# Side-chain preferences of a minibinder against an ImmA/IrrE metallo-endopeptidase

The target is an ImmA/IrrE family metallo-endopeptidase from Bacillaceae. Its binding site is mostly helical, with contributions from the N-terminus and a loop.

Target sequence: MNTHLEDYIYKLLLTMKITEPIQLTMDNVIRELNLKVVYRKKAFRVYDEIVLVHGTKQQEWQLFAHELCHHLRHYGSQLNMHHLFLELQEFQANHFAYHFCVPTFMLEEIKDITAYEIMNQFNVDFDFALRRLEMFQNKLFFQSEYYIHPSNRIAVATK

Starting binder, 65 residues: MTQLEKIQEMIKQFAQNAEDLAEEIETMQAEGEMTPEVRERILKLAQVLVQQAKDILKEIKEFLQ

Binder helix 1 runs across the site, while helix 2 meets target H82, L84 and F85. All structures and binding effects described here come from computation, not experiment. Mutations always refer to the binder, and each variant is built on and compared with the baseline, the best design up to that point.

## The surface around target F85

Variant 1 combines E31R and V48T and is predicted to bind much more weakly. In the baseline, binder E31 hydrogen-bonds to target H95, and binder V48 rests against target H82 and F85. The mutations reverse a charge and put a hydroxyl into a largely nonpolar contact. Either could be costly, but the variant cannot be placed reliably on the target, so its contacts are unknown.

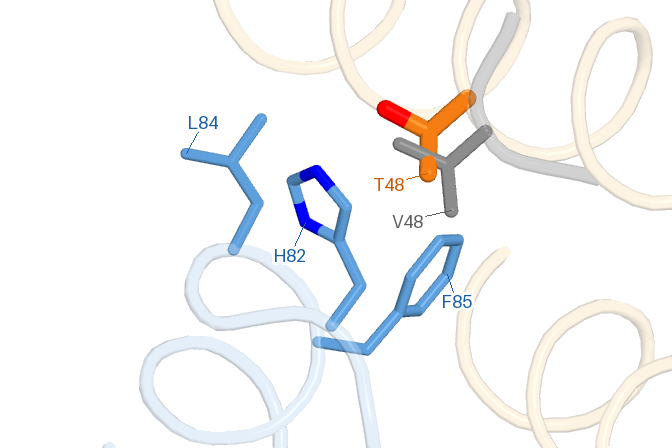
V48T is shown beside target H82, L84 and F85, with the old side chain in gray, the new one in orange and target residues in blue, as in all close-ups. These views use one predicted model apiece and draw its polar contacts as dashes; the description keeps to bonds found in a majority of the models.

Variant 2, L21K with L49G, is predicted to impair binding severely. Binder L21 originally grazes target F85 and L88, and binder L49 lies against that same phenylalanine. The model yields no dependable complex. Adding a charge and removing a side chain probably spoils this hydrophobic patch, and glycine may also destabilize helix 2.

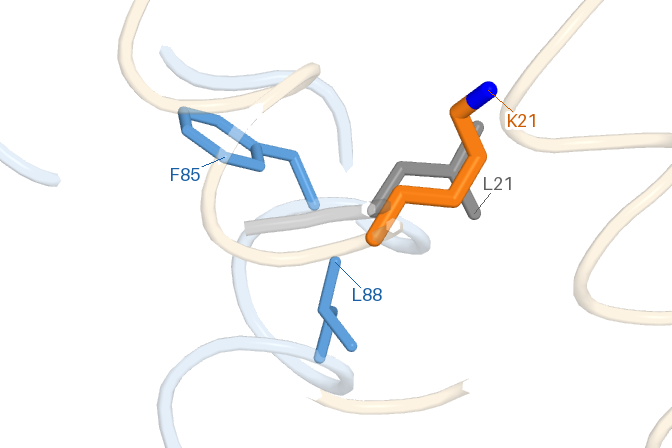
L21K is shown with target F85 and L88.

N17M, L21E and Q29I, in variant 3, are together predicted to be strongly deleterious. In the baseline, binder N17 contacts target F85, and binder Q29 only skims target F142. The binding geometry is again uncertain. With both charges now tried at binder position 21, one possible reading is that this spot needs a nonpolar residue, although neither mutation is tested alone.

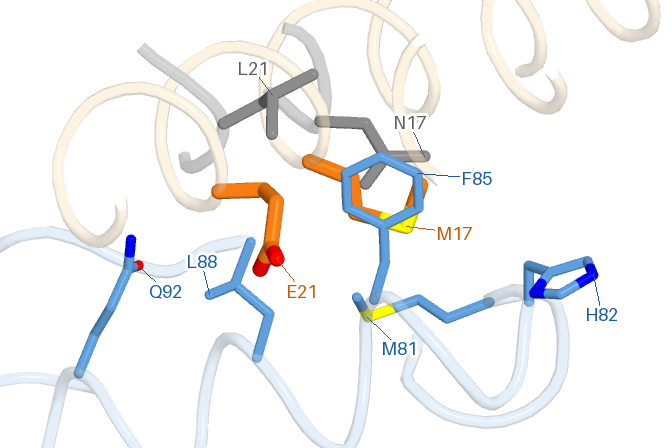
N17M and L21E are shown near target M81, H82, F85, L88 and Q92, with the variant superimposed on the earlier design's pose.

## Target F91, H95 and the N-terminus

Variant 4 carries N17H, E24F and A30M and is predicted to bind more tightly. Binder H17 keeps the contact with target F85 and adds M81. Binder F24 meets target L88 and F91 as the glutamate did, but a nonpolar ring should suit them better than a carboxylate. Binder M30 lies against target M1 and T3, whereas alanine hardly reached the surface. Binder E23 also gains a hydrogen bond to target Q92. The benefit cannot be divided among the mutations, and all three enter the baseline.

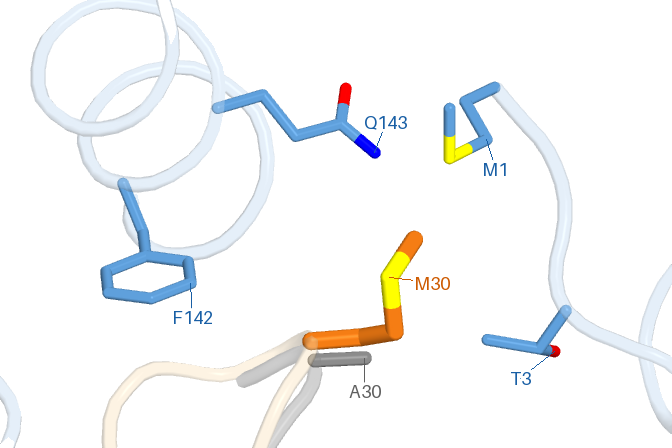
A30M is shown with target M1, T3, F142 and Q143.

For variant 5, with Q16V, E31L, E33D and L45V, the prediction is much weaker binding. Valine cannot reproduce the side-chain hydrogen bond of binder Q16 to the target R73 backbone, nor leucine that of binder E31 to target H95. Binder L45, which spans target L84, F85 and L88, is shortened, while binder loop residue E33 has only a marginal contact with target N138 to lose. No reliable complex emerges to distinguish these possibilities.

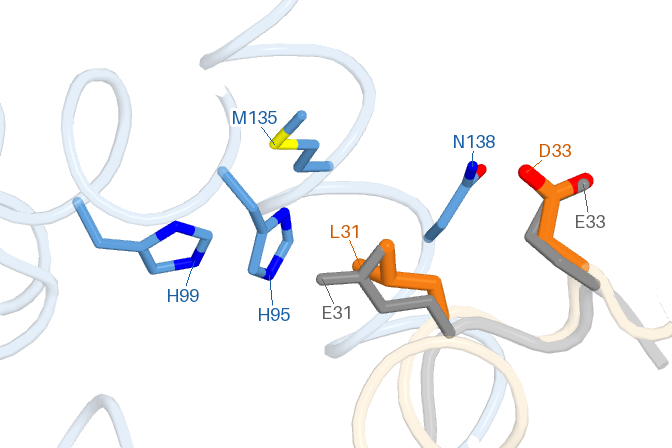
E31L and E33D are shown with target H95, H99, M135 and N138.

Variant 6 introduces E26D, T27D, E33Q and R41F, which together are predicted to improve binding. Binder F41 lies across target L84, E87 and L88, where arginine made little contact, and this added coverage is a plausible source of the gain. Binder D26 retains the hydrogen bond to the target H4 backbone but gives up the other bond to H4 and the contact with T3. Binder D27 stays against target H95, and binder Q33 remains peripheral. This variant becomes the baseline.

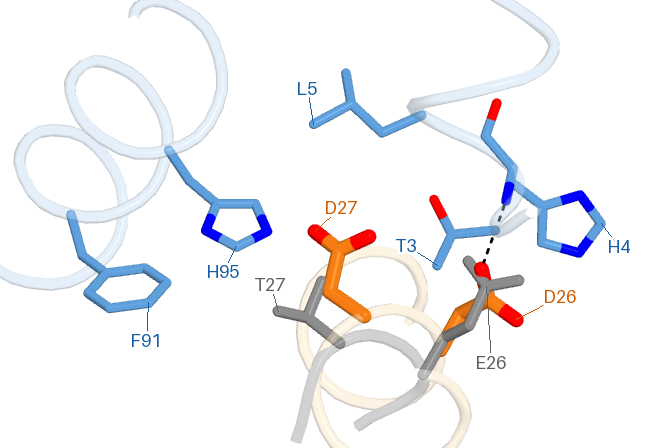
E26D and T27D are shown with target T3, H4, L5, F91 and H95.

Tighter binding is predicted for variant 7, which pairs D20E with D27I. The longer binder E20 keeps the hydrogen bond to target Q89 and now lies along L88 and Q89. Aspartate at binder position 27 touched only target H95, whereas isoleucine also reaches L5 and F91, a setting that appears to suit a hydrophobic side chain. Binder E23 recovers its bond to target Q92, lost in variant 6. Both mutations are retained in the new baseline.

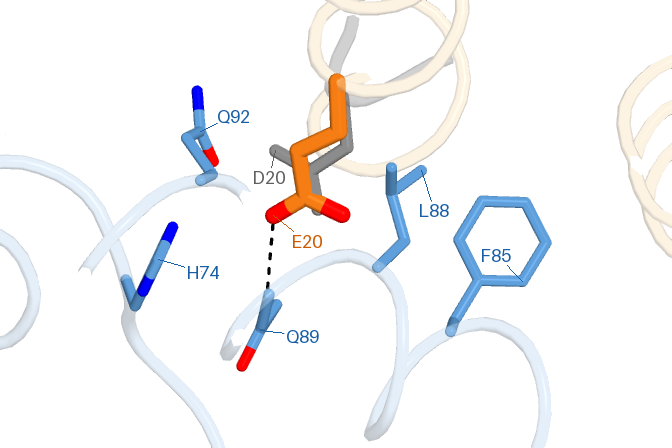
D20E is shown with target H74, F85, L88, Q89 and Q92.

## The target's R73 and H95 flanks

Variant 8, Q16A with E23A, is predicted to be neutral, and the baseline is unchanged. Binder A16 still touches target Y75 but loses the glutamine's hydrogen bond, which in this baseline goes to the Y75 backbone. Binder A23 gives up a salt bridge to target R73, the bond to Q92 and a contact with L5. Binder E9 and Q13 form new hydrogen bonds to target Y75, so the lost interactions may be either compensated or of little net value.

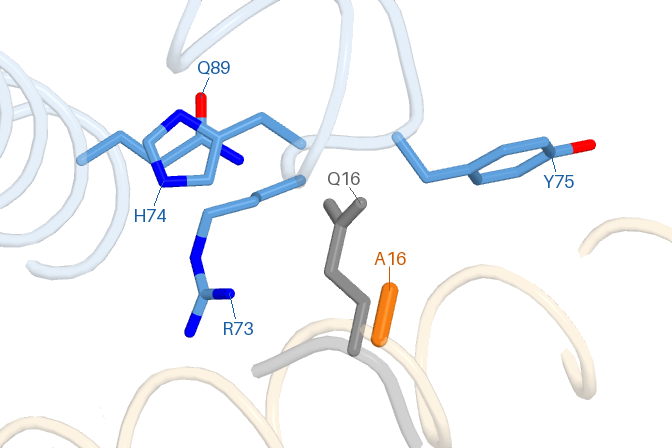
Q16A is shown with target R73, H74, Y75 and Q89.

Q16R, E31F, F41W and L45Y make up variant 9, which is predicted to bind far more weakly. Binder R16 and Y45 preserve their predecessors' contacts. Binder F31 touches target H95, M135 and K139 but forfeits the hydrogen bond to H95. Binder W41 keeps target L84 while losing E87 and L88. Larger rings evidently do not guarantee a better fit, and the losses at binder positions 31 and 41 are both candidate causes.

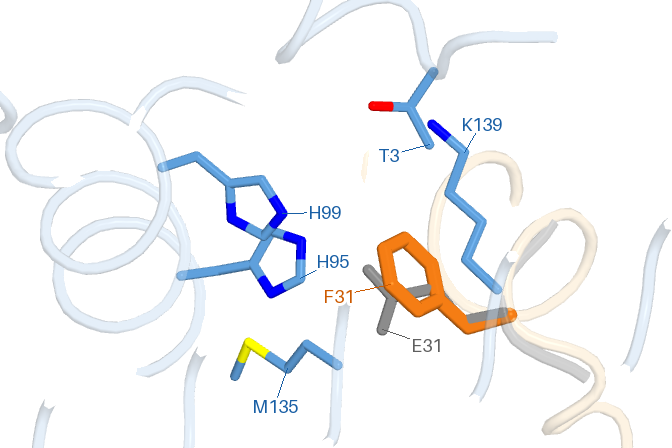
E31F is shown with target T3, H95, H99, M135 and K139.

Variant 10, M30A with E31R, is predicted to impair binding. Alanine gives up the methionine's close contact with target M1, N2 and T3. Binder R31 touches target H95 without hydrogen-bonding to it and brings a positive charge near target R131. Lost packing and charge repulsion may both contribute.

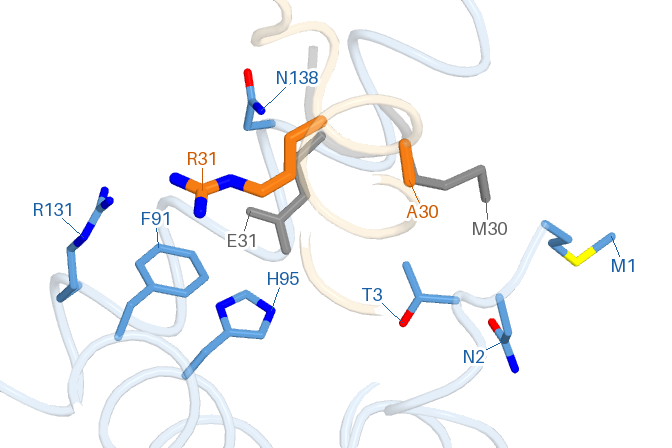
E31R and M30A are shown with target M1, N2, T3, F91, H95, R131 and N138.

## The central hydrophobic patch and its polar rim

Variant 11 contains Q13K, F24L, D26I and V48I and is predicted to be highly deleterious. Binder K13 gains a hydrogen bond to the target N80 backbone, and binder I48 adds target L84 to the valine's contacts. Binder L24 still meets target L88 and F91, though with a smaller side chain. The clearest loss is at binder position 26, where isoleucine abandons target H4 and its backbone hydrogen bond. That may matter, but the other mutations cannot be excluded.

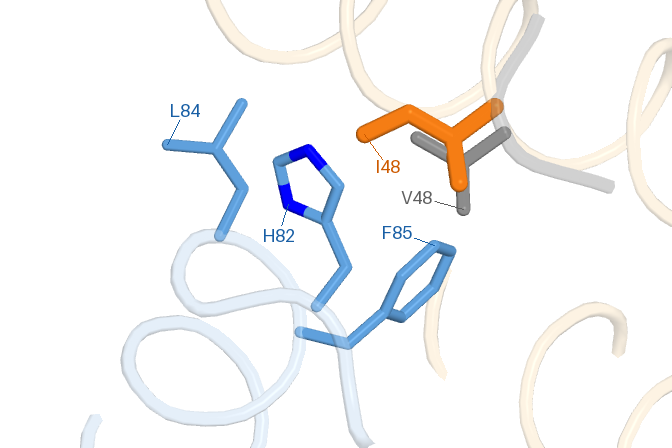
V48I is shown with target H82, L84 and F85.

With M28Y and K44R, variant 12 is predicted to bind much more weakly. Binder Y28 contacts target F91 as methionine did, and binder R44 engages target L84 more closely than lysine. Elsewhere, binder E31 comes near the like-charged target E6, and binder F41 loses target E87. The bulkier residues may shift the interface, but the contacts do not clearly account for so large an effect.

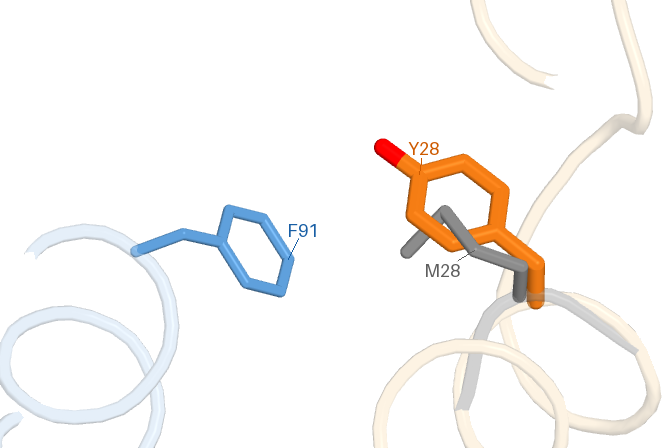
M28Y is shown with target F91.

A large loss of binding is predicted for variant 13, which combines L21N, E23I and F41A. Binder A41 has no persistent target contact, leaving the phenylalanine's patch on target L84, E87 and L88 uncovered. Binder N21 grazes target L88 as leucine did, but makes this spot polar. Binder I23 touches target H4 and Q92, and binder E19 takes over the salt bridge to target R73. Since variant 8 tolerates losing the E23 bonds, positions 21 and 41 are the likelier causes.

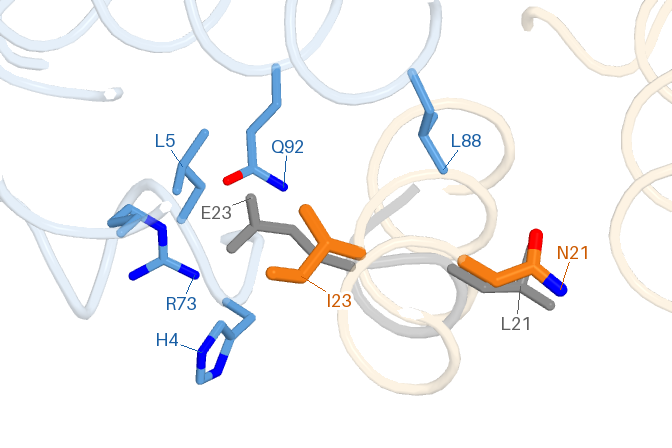
E23I and L21N are shown with target H4, L5, R73, L88 and Q92.

Variant 14, with K12I, H17F, E20H and I27V, is predicted to impair binding greatly. Binder I12 touches target Y75 but lacks the backbone hydrogen bond seen with lysine, and binder V27 keeps target H95 while losing L5 and F91. Binder F17 preserves the histidine's contacts. Binder H20 actually broadens the interface, adding target H74 and a hydrogen bond to Q92. These additions apparently fail to offset the other changes.

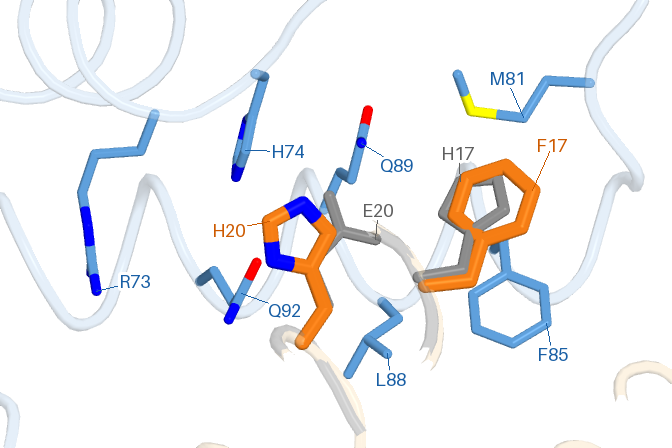
E20H and H17F are shown with target R73, H74, M81, F85, L88, Q89 and Q92.

E9R, E23R, F41M and L45F, in variant 15, are predicted to weaken binding sharply. Binder R23 replaces the salt bridge with a like-charge approach to target R73, and binder M41 holds no lasting contact with the target. Both are plausible penalties. Binder F45 meets the same residues as leucine, and binder R9 only brushes target S77, where glutamate had no stable partner.

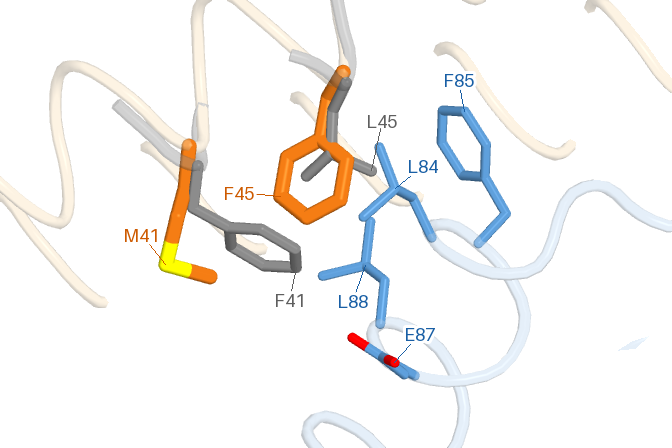
L45F and F41M are shown with target L84, F85, E87 and L88.

Variant 16 brings together F24G, I27V, F41M and K44M and is predicted to bind far more weakly. Binder G24 vacates target L88 and F91, binder V27 again reaches only target H95, and binder M41 retains only target L84. Binder M44 gains closer contact with that leucine, but this seems too little to replace the hydrophobic coverage lost from both helices.

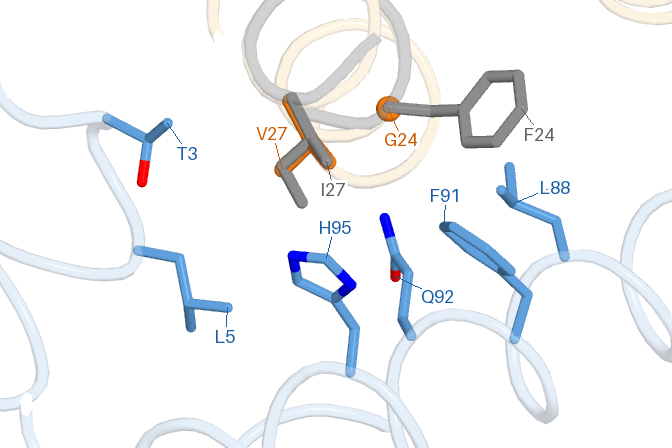
I27V and F24G are shown with target T3, L5, L88, F91, Q92 and H95.

Variant 17, F24Q with I27M, is predicted to be deleterious. Binder Q24 still lies against target L88 and F91 and forms a hydrogen bond to Q92, while binder E23 loses its own bond to that residue. Binder M27 keeps target F91 and H95 but not L5. The L5 contact also disappears in the neutral variant 8, so exchanging a nonpolar ring for an amide may be the more important change.

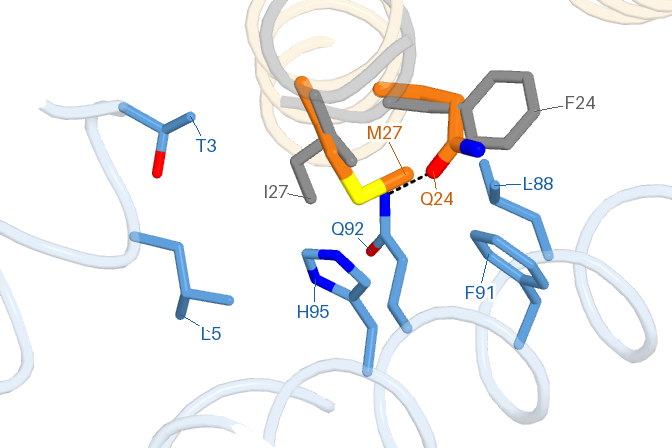
I27M and F24Q are shown with target T3, L5, L88, F91, Q92 and H95.

Much weaker binding is predicted for variant 18, which carries E23V, L45S and L49F. Binder V23 keeps only a contact with target Q92, and binder E19 again pairs with target R73. Binder F49 meets target F85 as leucine did. Binder S45 scarcely reaches target L84, F85 and L88, so a small polar residue over this hydrophobic surface is a likely cause of the decline.

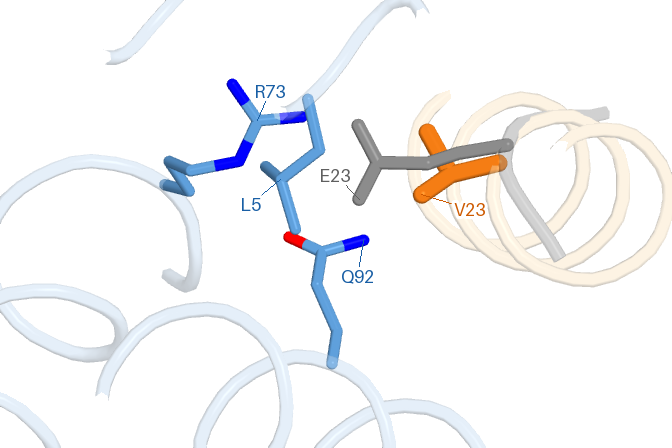
E23V is shown with target L5, R73 and Q92.

## The best design and the target's preferences

Variant 7 is the best design overall. It is predicted to bind much more tightly than the start, with a confidently modelled interface, and differs from it by N17H, D20E, E24F, E26D, T27I, A30M, E33Q and R41F.

Final sequence: MTQLEKIQEMIKQFAQHAEELAEFIDIMQMEGQMTPEVREFILKLAQVLVQQAKDILKEIKEFLQ

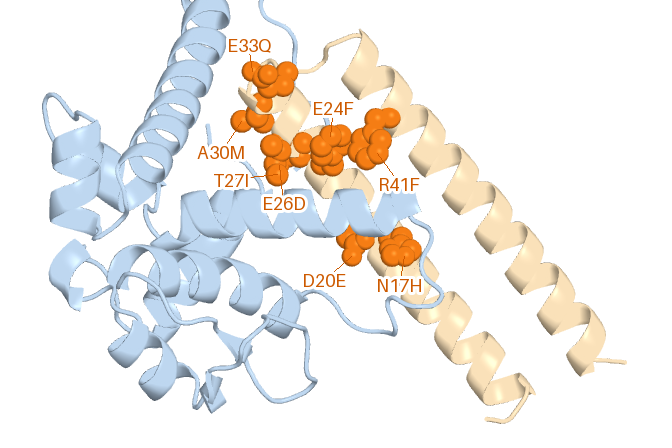
The whole final complex is shown with the target in pale blue, the binder in pale orange and the side chains that differ from the start as orange spheres.

Because every variant changes several residues, preferences at single positions remain inferences. The predictions chiefly favor well-fitted hydrophobic coverage of target L84, F85, L88 and F91. The binder supplies it with phenylalanines at 24 and 41, isoleucine at 27 and leucine at 45, supported by L21, M28, V48 and L49. Binder H17 extends this surface to target M81, and binder M30 covers the target's N-terminus.

Around that core, the predictions favor acidic binder residues that accept hydrogen bonds: E20 to target Q89, D26 to the target H4 backbone and E31 to target H95. The side-chain bonds of binder Q16 and E23 appear more dispensable. The changes to avoid, judging from variants predicted to bind more weakly, are polar or charged residues at binder position 21, arginine at 23 or 31 near the target's own arginines, smaller side chains at 24, 27, 41 or 45, and bulkier rings at 28, 41 or 45.